User: How can a small helical binder grip a surface that offers mostly short side chains, prolines and exposed backbone, with a few larger groups among them? The target is carboxymuconolactone decarboxylase from Amycolatopsis.

Target: MSHITVDPTKPGIIGLFAFRPETAKPLGELVETLLRGPSSLTTGERELIGAVVSQENDCRFCAEAHGAFSAAQIEGGAETVAAAKEDIASAPISDKLRALLKIALATRESGHSVTGALVENAKAAGASEADIHDTVLIASLFSLFNRYVDGLATDAPDQPEWYAGAAQALVAGGYGAISGAAQAQAA

Starting minibinder: NEYTEEEIEEILEEVREETEEALENGDAEKLKELAQETMFLWYESGSEDAYDAFQEVIDKLKEAKAQ

Reply: Such a surface calls for close shape matching, with partners for any polar groups that become buried. Every structure and binding outcome here is predicted by computation, not measured. The binder's second helix lies against the target's T9–I14 stretch, W162 and the region around I178, while its third follows the target helix from G165 to A172.

User: Taking the starting binder as the parent sequence, what do A35→Q, Q36→K, Y43→W and E44→K do?

Reply: They are predicted to impair binding severely, leaving no reliable placement. In the parent, Q36 hydrogen-bonds to the target's G176 backbone, and Y43 rests among target T9, P11, P157 and W162 while bonding to D155. Tryptophan may fit there poorly, but no substitution can be singled out.

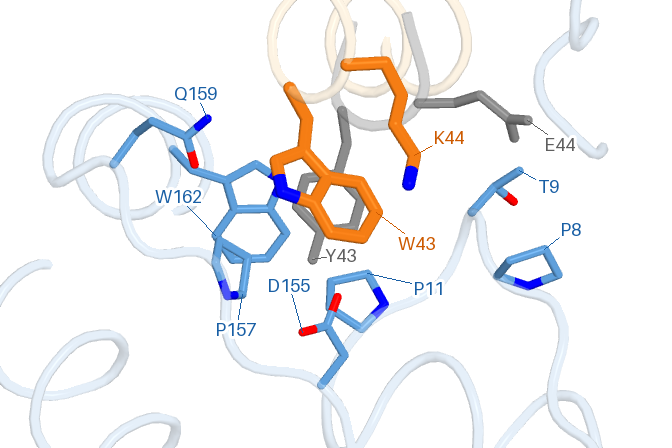
Y43→W and E44→K near target T9, P11, D155 and W162, with old side chains gray, new ones orange and target residues blue. Throughout, dashed lines are the polar contacts of just the one model drawn; the text goes by what most predictions agree on, which may be fewer bonds.

User: What about Q36→Y, W42→R, Y43→E and Y51→H?

Reply: This variant is computed to be highly unfavorable, with no dependable complex. Charges replace the binder's W42 and Y43, both of which lie against target W162, so lost aromatic surface is a plausible cause.

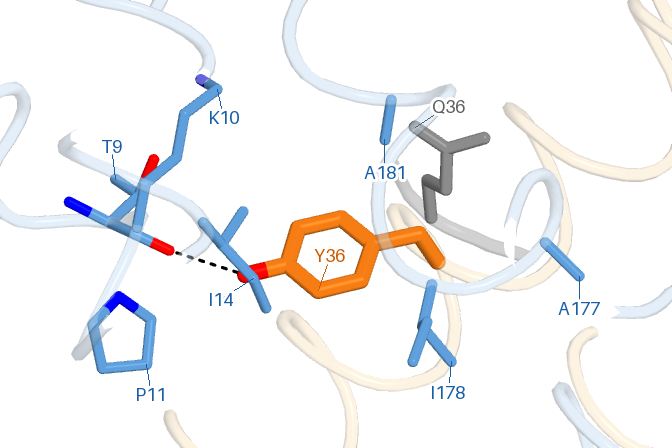
Q36→Y near target K10, I14 and I178.

User: And Q36→R with L61→N?

Reply: The pair is predicted to be strongly deleterious, and the binding mode is uncertain. Arginine brings charge to a position beside target I178, while asparagine makes the contact with target A172 polar. Either could be costly.

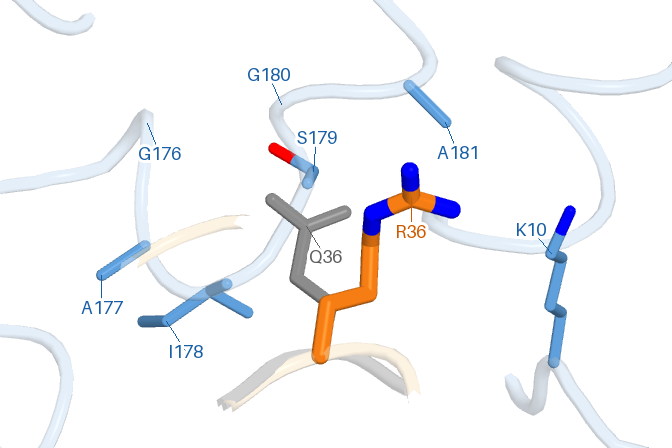
Q36→R near target G176, A177 and I178, with the variant laid onto the earlier design's pose.

User: How do Q36→S, F40→W, Y51→W and F54→M fare?

Reply: Predicted binding is greatly impaired, with no convincing arrangement. The binder's F40 meets target T9, K10 and I14, where tryptophan might be too bulky. Its F54 covers target G165 and A169, a flat patch that methionine might cover less well.

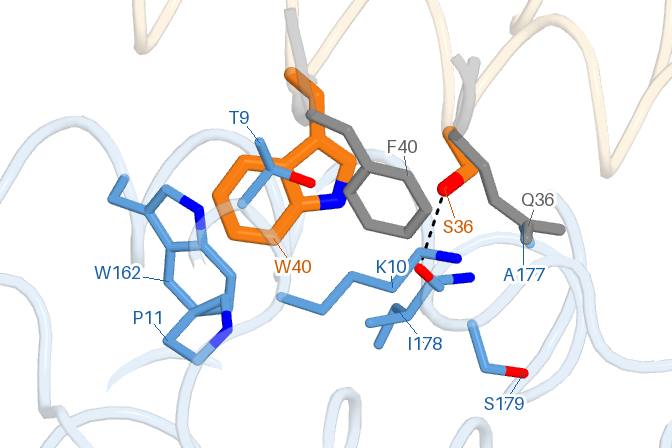
F40→W and Q36→S near target T9, K10 and I178.

User: Suppose the variant is K32→F, M39→L and K65→Y?

Reply: That is computed to be unfavorable, and the binder sits differently. Its K32 had bonded to the target's G173 backbone; phenylalanine instead lies among target W162, A166, A169 and I178. Binder position 39 leaves W162 and A166, only grazing E161 and G165, and Y65 meets target G173 instead of A172. The new hydrophobic contacts apparently fail to compensate.

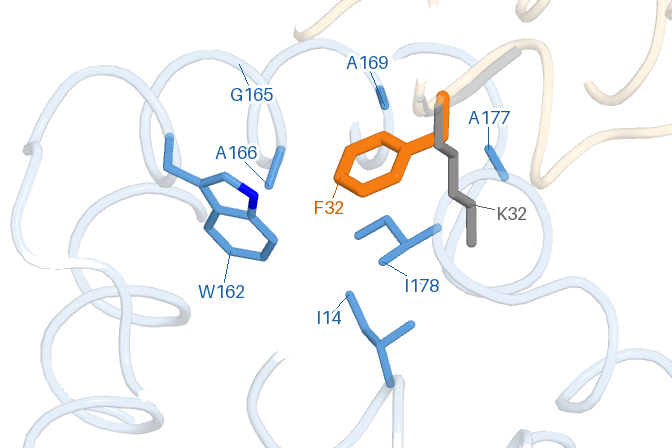
K32→F near target W162, A166, A169 and I178, with the old binder laid onto the new pose.

User: What happens with E17→A, E44→Q, S45→T and Y51→E?

Reply: They are predicted to be neutral. Glutamine keeps glutamate's contact with target T9, and the other positions stay clear of the target. Binder E29 gains a hydrogen bond to target Q183 without evident benefit, so the parent sequence stays.

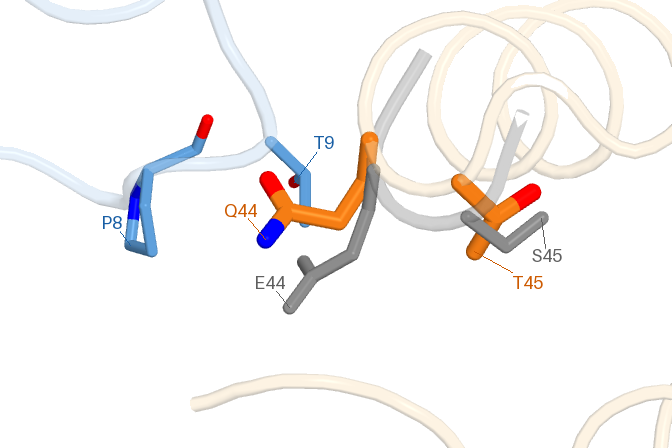
E44→Q and S45→T near target P8 and T9.

User: And Q36→V with Y43→F?

Reply: Together they are computed to be very unfavorable, with no trustworthy placement. Valine cannot make glutamine's bond to target G176, and phenylalanine lacks the hydroxyl for target D155. Their separate costs are unknown.

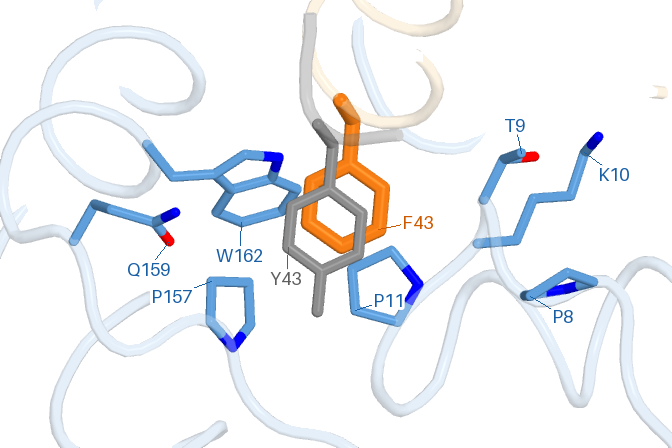
Y43→F near target T9, P11, P157 and W162.

User: What of Q36→L with F40→L?

Reply: This pair is predicted to improve binding and becomes the parent sequence. L36 trades the backbone hydrogen bond for nonpolar contact with target I14 and I178, while L40 keeps target K10 and I14 but releases T9. Flexible aliphatic chains plausibly suit these isoleucines, though neither leucine is tested alone. Elsewhere, binder E33 reaches target Q183, the binder's M39 backbone bonds to target W162, and binder K65 bonds to the target's V171 backbone.

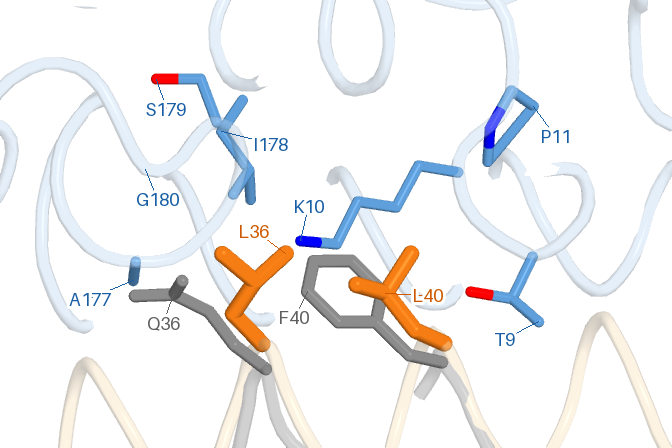
Q36→L and F40→L near target T9, K10 and I178.

User: From there, what do L36→Q, W42→M, Y43→F and E44→R do?

Reply: They are predicted to be strongly deleterious. Q36 bonds to the backbone of target I178 and S179 but loses I14. M42 merely brushes target E161, giving up tryptophan's contact with W162. F43 keeps tyrosine's neighbors, and R44 bonds to the target's P8 backbone. These added hydrogen bonds seem unable to offset the lost packing.

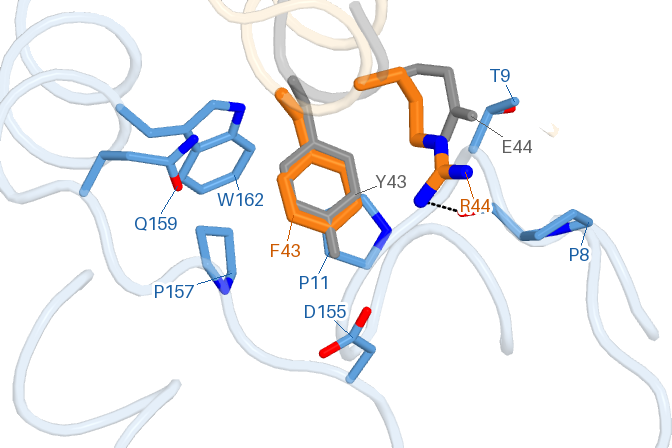
Y43→F and E44→R near target P8, T9, P157 and W162.

User: How about A35→M with E44→Q?

Reply: Predicted binding is essentially unchanged, so neither is kept. Where alanine only skims target A177, methionine rests against both A169 and A177, and Q44 still meets target T9. Binder K32, I58 and K65 each lose an interaction, perhaps cancelling the gain.

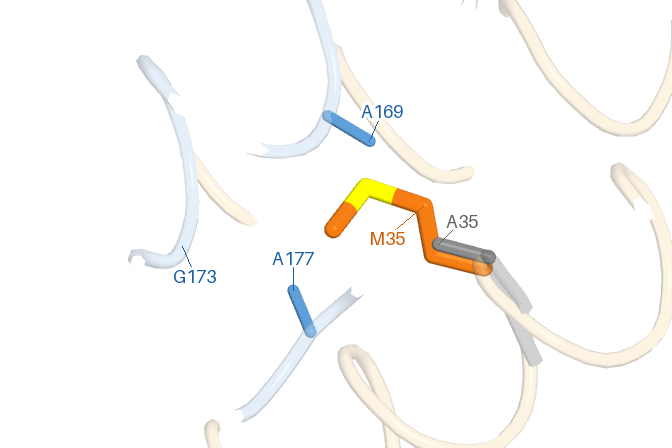
A35→M near target A169, G173 and A177.

User: And E29→P, A35→G, I58→F and L61→V?

Reply: The combination is computed to be highly unfavorable, with no credible complex. Proline and glycine could destabilize the binder's second helix. The other substitutions reshape the surface facing target Q168, A169 and A172, so the cause is unresolved.

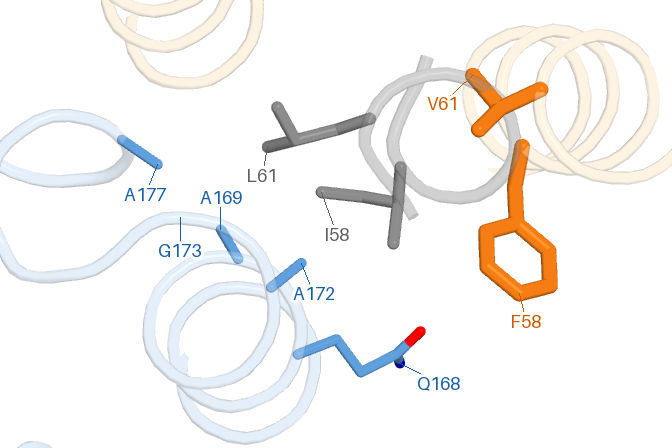
I58→F and L61→V near target Q168, A169 and A172, with the variant laid onto the earlier design's pose.

User: What about M39→Y, L40→F, I58→L and K65→L?

Reply: These are predicted to impair binding greatly, and no placement is reliable. Binder M39 fits among target W162, A166 and I178, where a rigid ring may be hard to accommodate. Leucine also lacks the amine that lets K65 bond to the target backbone.

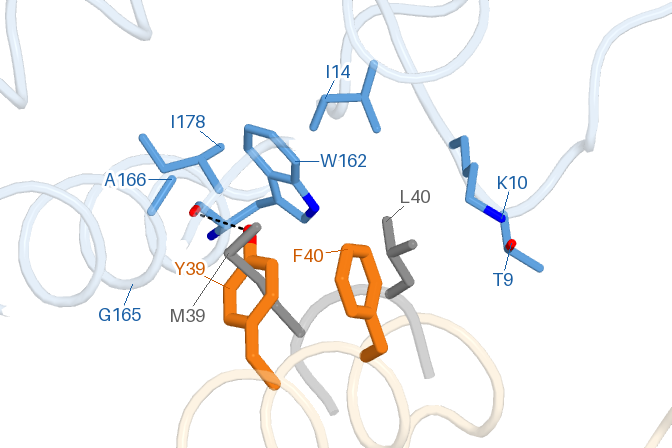
M39→Y and L40→F near target I14, W162, A166 and I178.

User: How do E29→A, L40→V, Y43→F and E44→Q compare?

Reply: They are computed to be very unfavorable. The shorter V40 meets target T9 instead of K10 and I14. F43 keeps target W162 and gains E161, but leaves T9, P11 and P157. Q44 retains target T9, and A29 hardly reaches Q183. A looser hold on the target's loops may explain the loss.

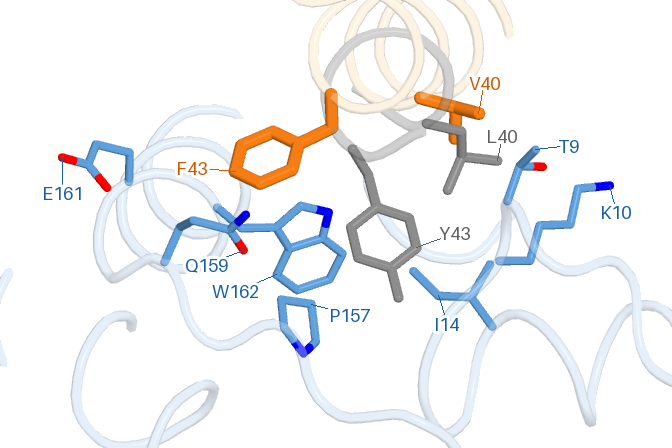
Y43→F and L40→V near target T9, K10, P157 and W162.

User: And Q55→M with I58→V?

Reply: The pair is predicted to be neutral and is not carried forward. Methionine replaces a hydrogen bond to target Q168 with simple packing, and valine keeps isoleucine's contacts with target Q168 and A169. That hydrogen bond appears dispensable.

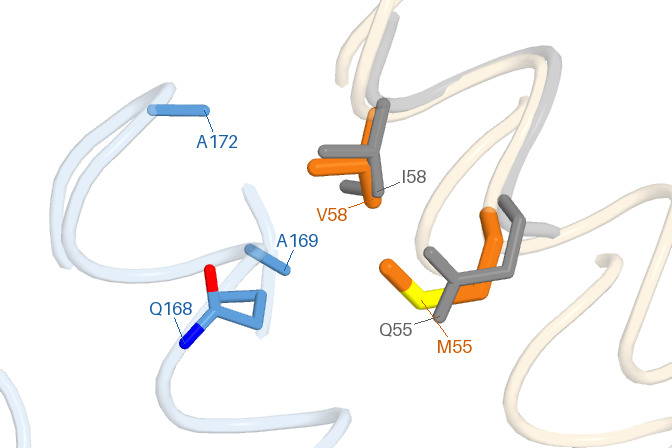
I58→V and Q55→M near target Q168, A169 and A172.

User: What do E9→A, A35→M, L41→F and S45→T do?

Reply: This variant is predicted to be beneficial and becomes the parent sequence. Of these positions, only M35 engages the target, again at A169 and A177. Binder L36 gains target Q183, while the hydrogen bonds from binder M39 and K65 disappear. Since M35 brought no net gain alongside Q44, the others may help through the binder's fold; the contacts do not settle it.

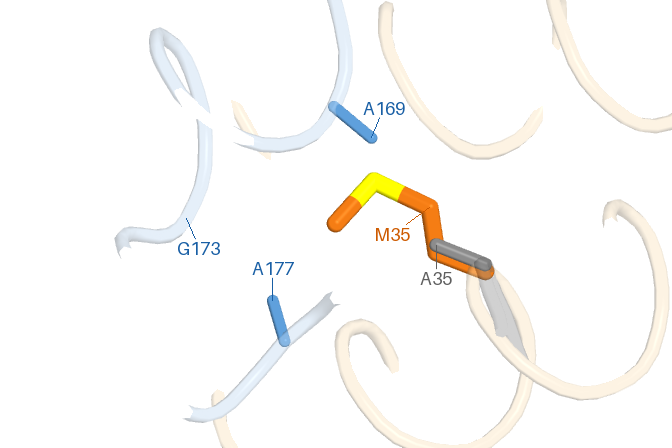
A35→M near target A169, G173 and A177.

User: What about A28→I, Q55→M and I58→V?

Reply: They are computed to be favorable and are retained. M55 again replaces the hydrogen bond with packing, and V58 touches target Q168 but not A169. Binder W42 gains target G165, while L36 loses Q183. I28 makes no lasting target contact. M55 and V58 were neutral earlier, so I28 or the changed background may matter indirectly.

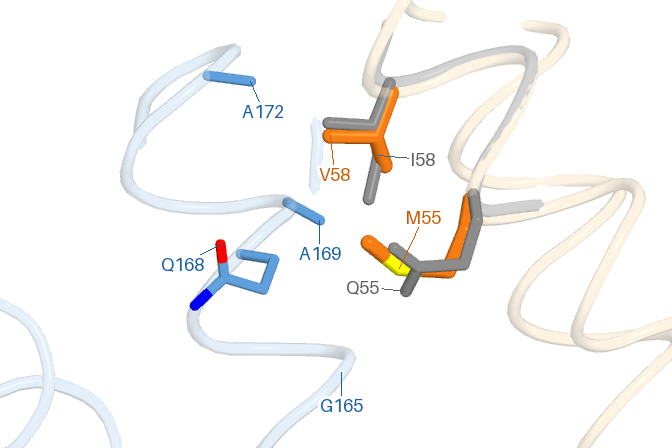
I58→V and Q55→M near target G165, Q168 and A169.

User: Which design is best overall?

Reply: That last variant, whose interface is confidently modelled and whose predicted binding is far better than the start's. It carries E9→A, A28→I, A35→M, Q36→L, F40→L, L41→F, S45→T, Q55→M and I58→V.

Final binder: NEYTEEEIAEILEEVREETEEALENGDIEKLKELMLETMLFWYETGSEDAYDAFMEVVDKLKEAKAQ

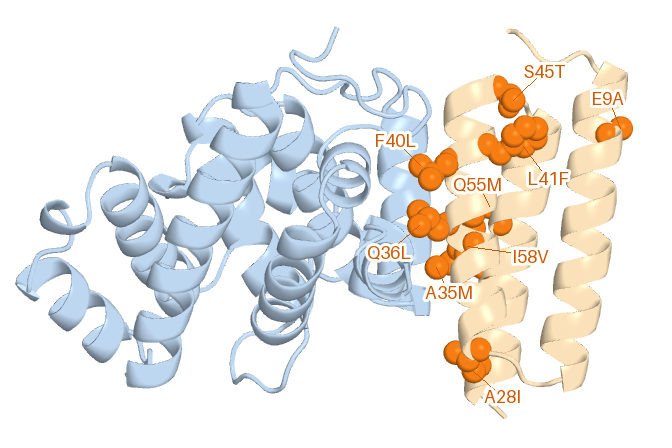
The whole final complex, with the target pale blue, the binder pale orange and side chains that differ from the start as orange spheres.

User: What does this target want from a binder?

Reply: The predictions favor a largely nonpolar face on the second helix: leucines at binder positions 36 and 40 for target I178, K10 and I14, methionine at 39 for W162 and A166, and aromatic W42 and Y43 around W162, with the tyrosine also reaching the neighboring loops. Methionine at 35 fits against target A169.

On the third helix, they favor keeping F54 over target G165 and A169, and L61 against A172. Binder positions 55 and 58 accept aliphatic chains beside target Q168, and lysines at 32 and 65 line the edge.

They argue against charge at binder position 36, replacing W42 or Y43, large rings at 39, helix-breaking residues, and trading packing for extra hydrogen bonds. Because the substitutions come in groups, each preference remains an inference.